Client: Which surface of the target, an acylphosphatase from Actinomycetota, does this nanobody cover?

Target sequence: MIRRRVLVRGRVQGVGFRYSCAIEARAHDVGGWVRNRPDGAVEALFEGAEADVGALVEWMRTGPPWAHVRSVEVTQEGEVTEEGEETDEREGECAVEFEIRG

Starting nanobody: QVQLVETGGGLVQAGGSLRLSCVASGGTSSLYAMGWFRQAPGKERDFVAGIYLESGETYYQDSVKGRFTISRDNAKNTVYLQMNSLKPEDTAVYYCKAHRPSAGWPFGSDPVWGRGTLVTVSS

This is the structural model for those sequences.
Amino acid sequence: MIRRRVLVRGRVQGVGFRYSCAIEARAHDVGGWVRNRPDGAVEALFEGAEADVGALVEWMRTGPPWAHVRSVEVTQEGEVTEEGEETDEREGECAVEFEIRG
Amino acid sequence: QVQLVETGGGLVQAGGSLRLSCVASGGTSSLYAMGWFRQAPGKERDFVAGIYLESGETYYQDSVKGRFTISRDNAKNTVYLQMNSLKPEDTAVYYCKAHRPSAGWPFGSDPVWGRGTLVTVSS
């Protein structure tokens, strides 16, 4: 399980990005959130299986049909072992939820 | 095979109007979005307007808002672009674009393009 913060720049607000991102995240069992930033970017936090998060990050490089993505910045935010339970259990567990924050 | 055919282009004076049509055929039940791009000489294709076929939500490039209107006729698998108050800078080849989902990706990037229709706006 991994966690990634993603910052997408371009013509990415007002084109359905947050809505489509949330649907794609849920379809791929990726948790986290997505929001519009005041500077015009779309920002997301993805958490889930490495393959699923990786695929969703690749989708973000294109986005929904009417978006024009100029850049995607991805930052690793650590393992998903601290989202409420802890210890060094081999399977950290969290409810996979995805929300649109604004 | 999905195919897109654009019609309605032509020569028009500044301030005039044109209506473009894009008819989709072949496997059209998989399309979730259709829209228009344009390419002026020496430039890249640029987004003009788009519509999501189920919801009817529309999106426009800022430079055409209030002048262009995209609409759909689902029974005919057709989208239209009504272009009013045309300006010389609207001169371009206008391309219809449609999107299909990919396996497991409801908003997948699997586009189909038409061949384009030329719009020339004279001053």

Consultant: It covers two helices, one bearing the target's Tyr19 to His28 and the other Ala55 to Trp59, along with the loops at Gly14 to Gly16 and Pro64 to Trp66, and Arg11 on a strand. Numbering is sequential along each chain, with no antibody scheme. Every structure and every gain, loss or neutral effect here is a computed estimate, not a measurement.

Client: The first round is Phe107Ala, in the binder's CDR3. Phe107 lies against the target's Tyr19, Ser20, Ile23 and Glu24, with backbone hydrogen bonds to Glu24 and Trp59. What happens?

Consultant: The variant ranks lower than the start. Alanine makes no lasting contact, and the binder's Tyr32 and Ala33 leave the target's Pro65, although Tyr32 and Tyr52 find other partners. The ring probably helps seat CDR3 on the helix.

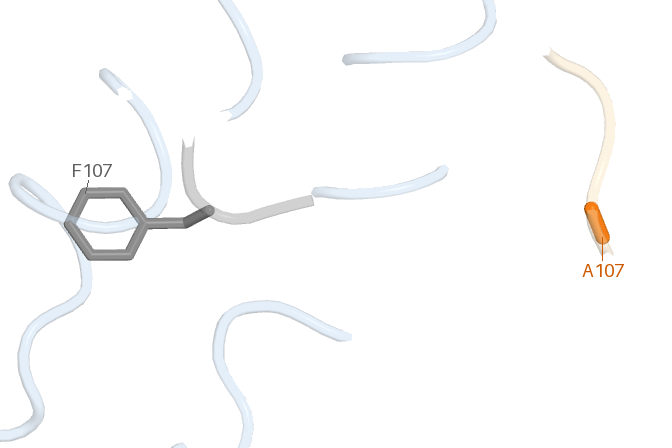
Phe107Ala, with the old binder overlaid on the new pose and no target residue near enough to draw; close-ups show old side chains gray, new ones orange and target residues blue. Here and below, any dashes link polar atoms that lie close in one sampled model; the discussion ignores those that don't recur across predictions.

Client: What about Tyr52Leu, in CDR2? The tyrosine rests on the target's Pro65 and Trp66.

Consultant: Predicted affinity decreases. Leucine only grazes the target's Tyr19 and Trp66, and the binder's Ala33 loses Pro65. A flat aromatic ring likely fits against proline and tryptophan better than a branched chain does.

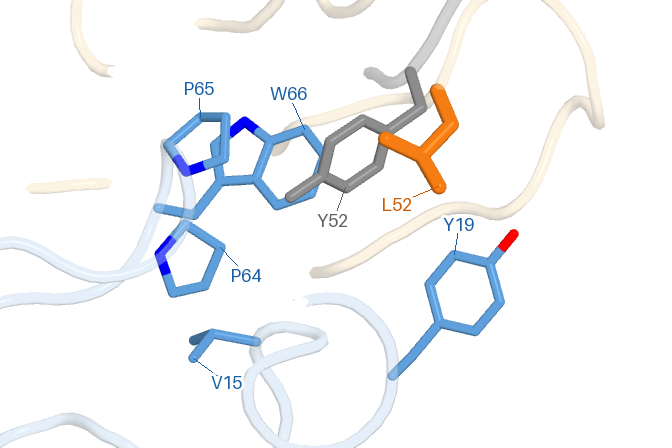
Tyr52Leu with the target's Val15, Tyr19, Pro64, Pro65 and Trp66.

Client: And Gly50Lys? This CDR2 glycine just brushes the target's Trp66.

Consultant: It ranks far lower, and no reliable binding pose emerges. I infer that the space beside Trp66 cannot take a long, charged side chain.

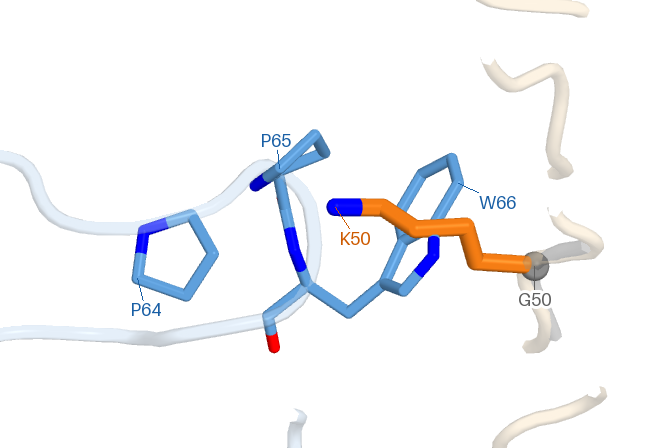
Gly50Lys, overlaid on the earlier design's pose, with the target's Pro64, Pro65 and Trp66.

Client: How does Tyr52Thr fare, replacing that same ring on the target's Pro65 and Trp66?

Consultant: It is predicted to be strongly deleterious. The placement of the binder becomes uncertain, so there are no contacts to trust. Threonine is shorter and more polar than leucine, and presumably replaces even less of the ring's surface.

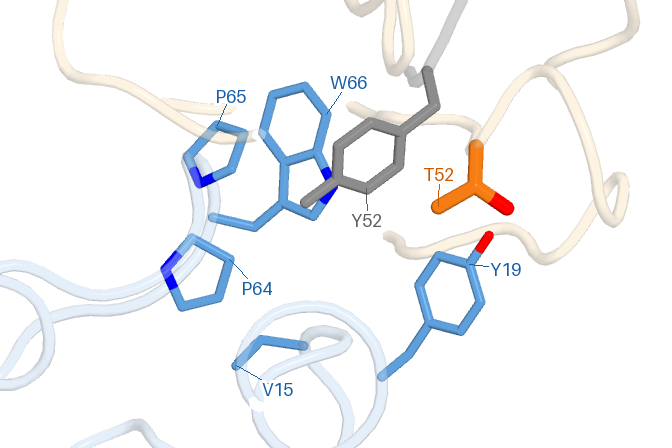
Tyr52Thr with the target's Val15, Tyr19, Pro64, Pro65 and Trp66.

Client: Next is Tyr32Arg, in CDR1, where the tyrosine touches the target's Pro65.

Consultant: This ranks higher than the start and becomes the best design so far. Arginine only skims the target's Ile23, but the binder's Tyr52 gains a hydrogen bond to the backbone of the target's Val15 and contact with Gly16 and Tyr19. The binder's Gly104 loses its hydrogen bond to the target's His28, while Phe107 loses Tyr19 and its bond to Trp59. The benefit may be indirect, through a resettled interface, though similar Tyr52 gains did not rescue Phe107Ala.

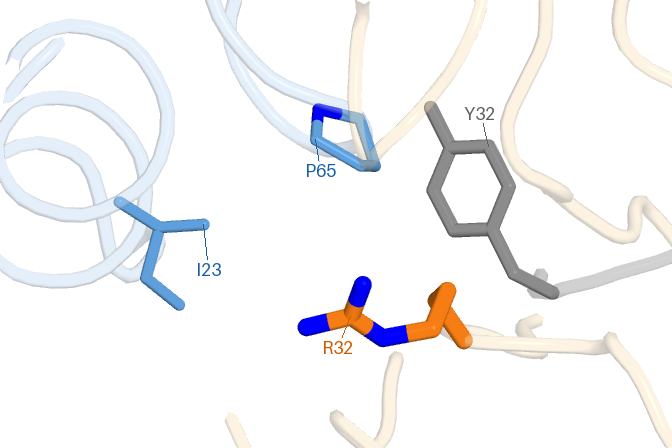
Tyr32Arg with the target's Ile23 and Pro65.

Client: With Arg32 carried forward, what does Trp105Met do? This CDR3 tryptophan sits against the target's Glu24, His28, Ala55, Leu56 and Trp59.

Consultant: Predicted affinity decreases sharply. Methionine keeps those neighbors except Leu56. A thin, flexible chain probably fills the space between the helices less well than a broad, rigid indole ring.

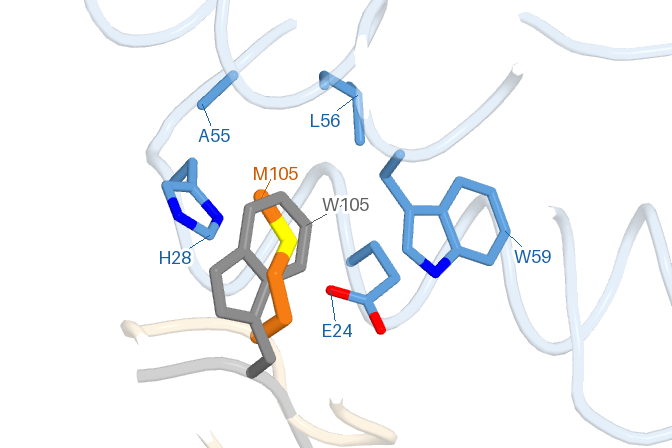
Trp105Met with the target's Glu24, His28, Ala55, Leu56 and Trp59.

Client: And Ser55Gly? In the best design so far, this CDR2 serine contacts the target's Tyr19.

Consultant: The mutation is predicted to be deleterious. Glycine has no stable contact, the binder's Tyr52 loses the target's Gly16, and the binder's His99 loses Trp66. Removing the side chain takes away a support for Tyr19 and may also loosen CDR2.

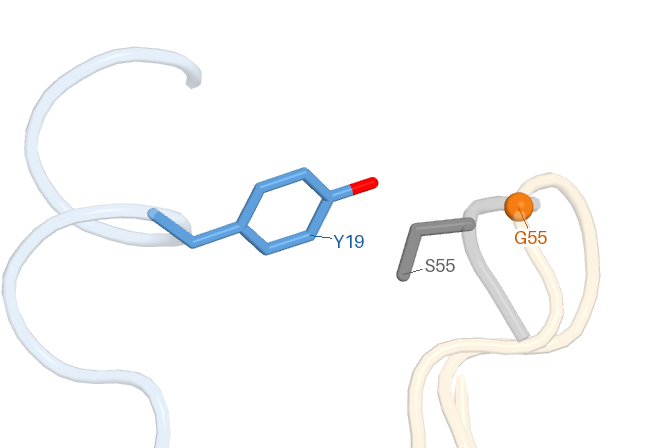
Ser55Gly with the target's Tyr19.

Client: What of His99Phe, in CDR3? The histidine lies on the target's Pro65 and Trp66.

Consultant: It ranks much lower. Phenylalanine touches the same residues, but the binder's Lys97 loses its hydrogen bond to the Pro65 backbone, and Phe107 trades the target's Glu24 and Pro65 for Tyr19. The larger, nonpolar ring seems to disturb its neighbors.

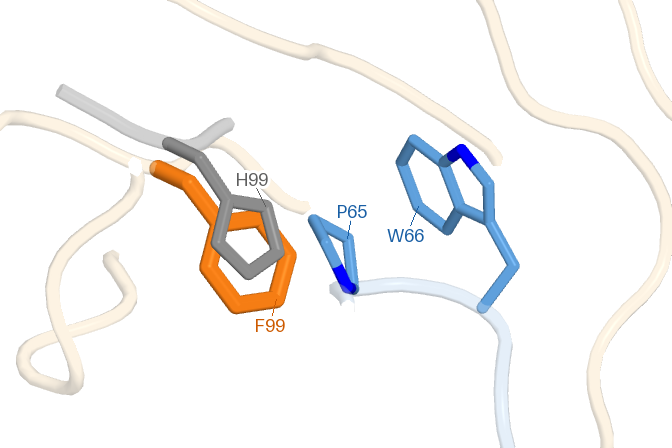
His99Phe with the target's Pro65 and Trp66.

Client: Then Tyr59Phe, in CDR2. The binder's Tyr59 covers the target's Gly14, Val15, Gly16 and Trp66.

Consultant: Predicted affinity decreases. Phenylalanine covers the same residues, so the contacts do not explain the drop. The hydroxyl might suit the polar backbone of this glycine-rich loop, but that is conjecture.

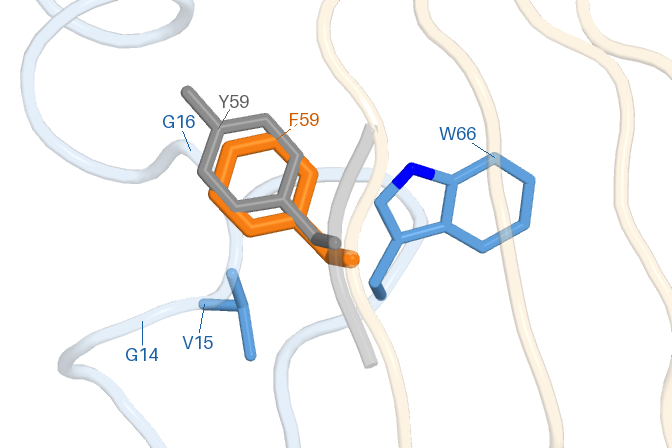
Tyr59Phe with the target's Gly14, Val15, Gly16 and Trp66.

Client: How about Ser55Asn, again at the serine that contacts the target's Tyr19?

Consultant: It is predicted to be beneficial, so the best design so far now carries Tyr32Arg + Ser55Asn. Asparagine also rests on Tyr19, and the other contacts are unchanged. Its flat amide may offer the ring more surface, which would fit the order of glycine, then serine, then asparagine.

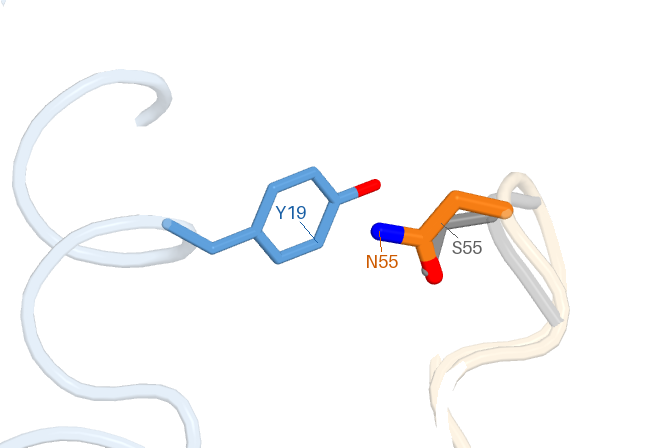
Ser55Asn with the target's Tyr19.

Client: What does Tyr52Leu do in this background? Tyr52 now hydrogen-bonds to the backbone of the target's Val15 and touches Gly16, Tyr19, Pro65 and Trp66.

Consultant: It ranks far below the best design so far, with no dependable pose. Leucine has neither the ring nor the hydroxyl. The penalty is larger than before, plausibly because the tyrosine now ties both target loops to the helix.

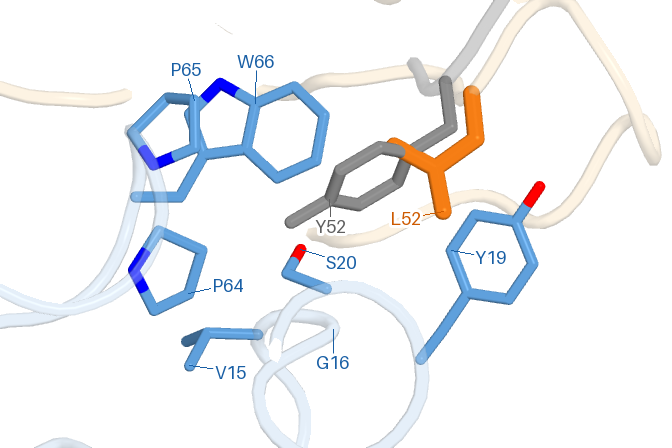
Tyr52Leu with the target's Val15, Gly16, Tyr19, Ser20, Pro64, Pro65 and Trp66.

Client: And Gly50Leu, at the glycine lightly touching the target's Trp66?

Consultant: Predicted affinity decreases greatly. Leucine reaches the target's Val15 and Trp66, and the binder's Lys97 and Phe107 add contacts. However, the binder's Ala33 loses the target's Pro65, and Tyr52 loses both Pro65 and Trp66. Taken with lysine, this suggests that bulk here, charged or not, crowds the target's loop out of its seat.

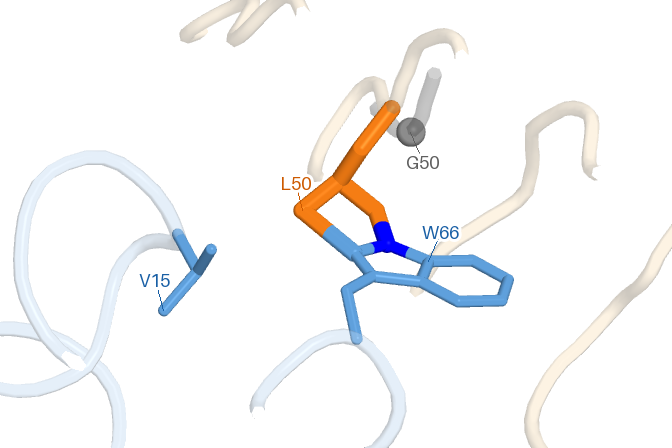
Gly50Leu with the target's Val15 and Trp66.

Client: What about Trp105Leu, at the tryptophan against the target's Glu24, His28, Ala55, Leu56 and Trp59?

Consultant: That ranks lower. Leucine makes only glancing contact with Glu24, His28 and Trp59. The binder's Phe107 lets go of the target's Glu24, hydrogen bond included, and Ala33 loses Pro65. Leucine is probably too small to span the helices, though the contacts do not show why it costs less than methionine.

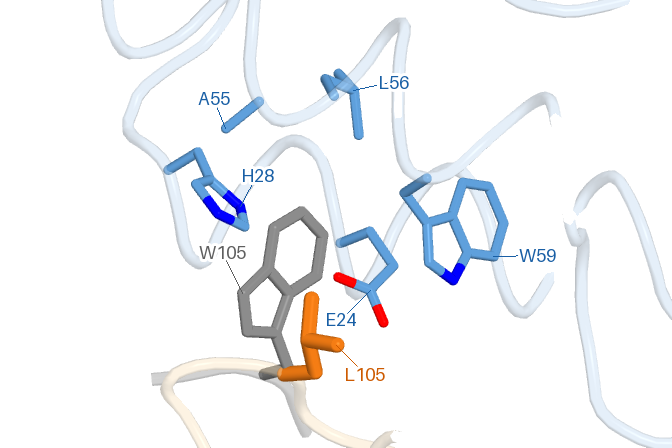
Trp105Leu with the target's Glu24, His28, Ala55, Leu56 and Trp59.

Client: And Trp105Gly, at that same site between the helices?

Consultant: It is predicted to be highly deleterious. Only a faint contact with the target's Glu24 remains, and the binder's His99 loses Trp66. Glycine presumably leaves the site empty and makes CDR3 more flexible.

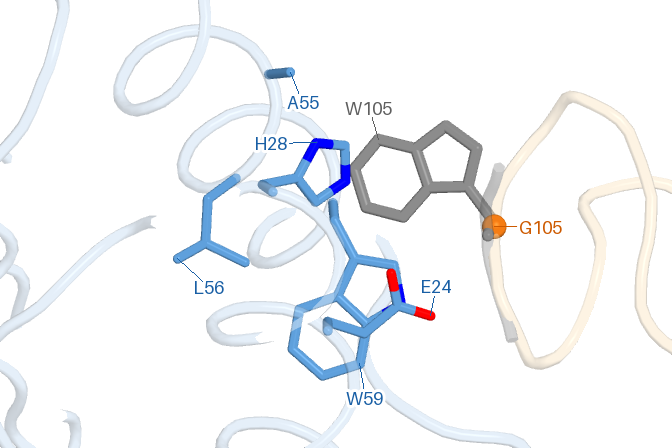
Trp105Gly with the target's Glu24, His28, Ala55, Leu56 and Trp59.

Client: How does Arg32Leu fare? The arginine just skims the target's Ile23.

Consultant: Predicted affinity decreases steeply. Leucine holds no consistent contact, and losing so light a touch hardly explains the size of the effect. With arginine ahead of both tyrosine and leucine, this position may prefer a long, charged side chain, though no salt bridge appears.

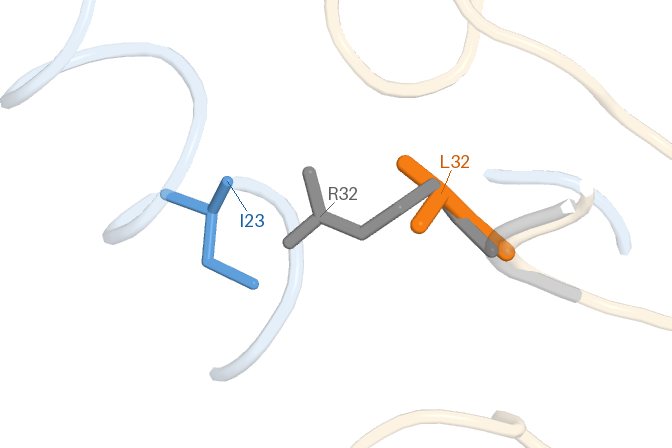
Arg32Leu with the target's Ile23.

Client: What happens with Gly35Asn, in CDR1? The glycine has only marginal contact with the target's Trp66.

Consultant: It ranks far lower, and the binder has no convincing pose. Like the binder's Gly50, Gly35 probably matters for the room it leaves Trp66, which an added amide would intrude on.

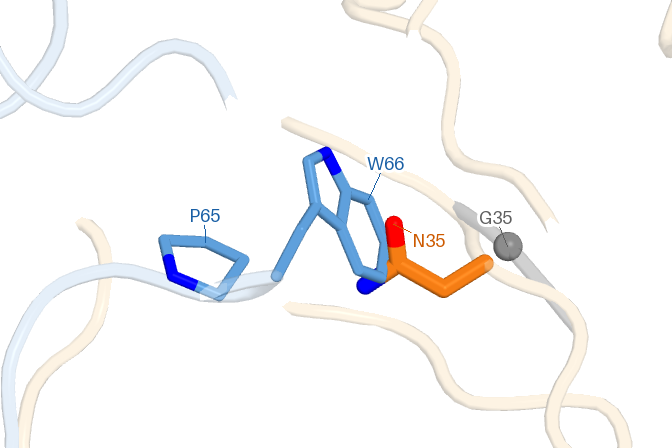
Gly35Asn, overlaid on the earlier design's pose, with the target's Pro65 and Trp66.

Client: And Gly104Ile, in CDR3, where the glycine grazes the target's Ala27 and His28?

Consultant: The mutation is predicted to be strongly deleterious. Isoleucine forms a backbone hydrogen bond to His28, but the binder's His99 loses contact with the target's Trp66, and Phe107 no longer packs against Glu24. A branched side chain may restrict a backbone shape that CDR3 needs.

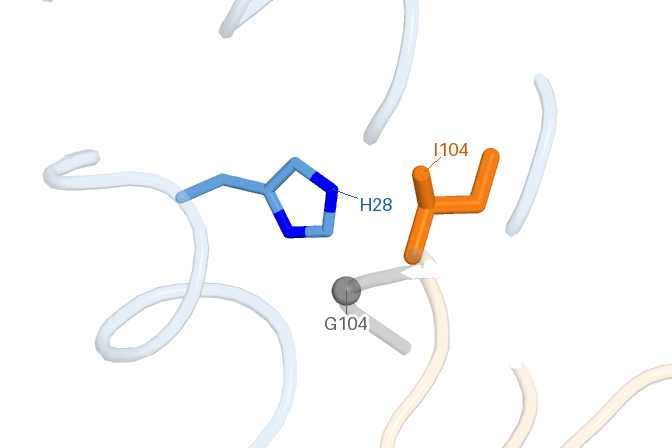
Gly104Ile with the target's His28.

Client: Which design is best overall?

Consultant: The one with Tyr32Arg + Ser55Asn. It ranks far higher than the start, and its predicted interface is confident.

Final nanobody: QVQLVETGGGLVQAGGSLRLSCVASGGTSSLRAMGWFRQAPGKERDFVAGIYLENGETYYQDSVKGRFTISRDNAKNTVYLQMNSLKPEDTAVYYCKAHRPSAGWPFGSDPVWGRGTLVTVSS

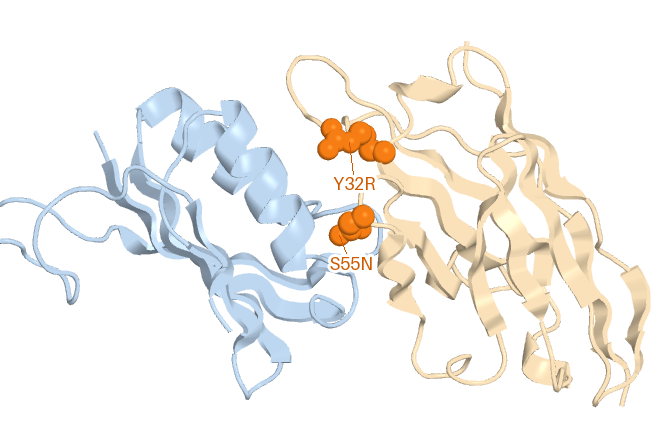
The whole final complex, with the target pale blue, the binder pale orange and the side chains that differ from the start as orange spheres.

Client: So what does this target want from a binder?

Consultant: The predictions favor a roomy seat for the target's Pro65 and Trp66. The binder's Ala33, Phe37, Phe47, Tyr52, Tyr59 and His99 line it, while Gly35 and Gly50 appear to keep it open. Tyrosine is preferred at binder positions 52 and 59, reaching the target's loop around Val15, and histidine is preferred to phenylalanine at 99. The binder's Lys97 bonds to the Pro65 backbone and its Asp46 forms a salt bridge with the target's Arg11, though neither was mutated.

On the helices, the predictions favor large aromatics from CDR3: Trp105 between the target's His28 and Trp59, and Phe107 along Ser20, Ile23 and Glu24, with glycine kept at binder position 104. At the edges, they favor the binder's Asn55 against the target's Tyr19 and Arg32 near Ile23. They argue against shrinking the aromatic anchors, adding bulk at those glycines, or putting leucine at position 32. A new contact is no guarantee of higher predicted affinity, especially when neighboring residues lose theirs.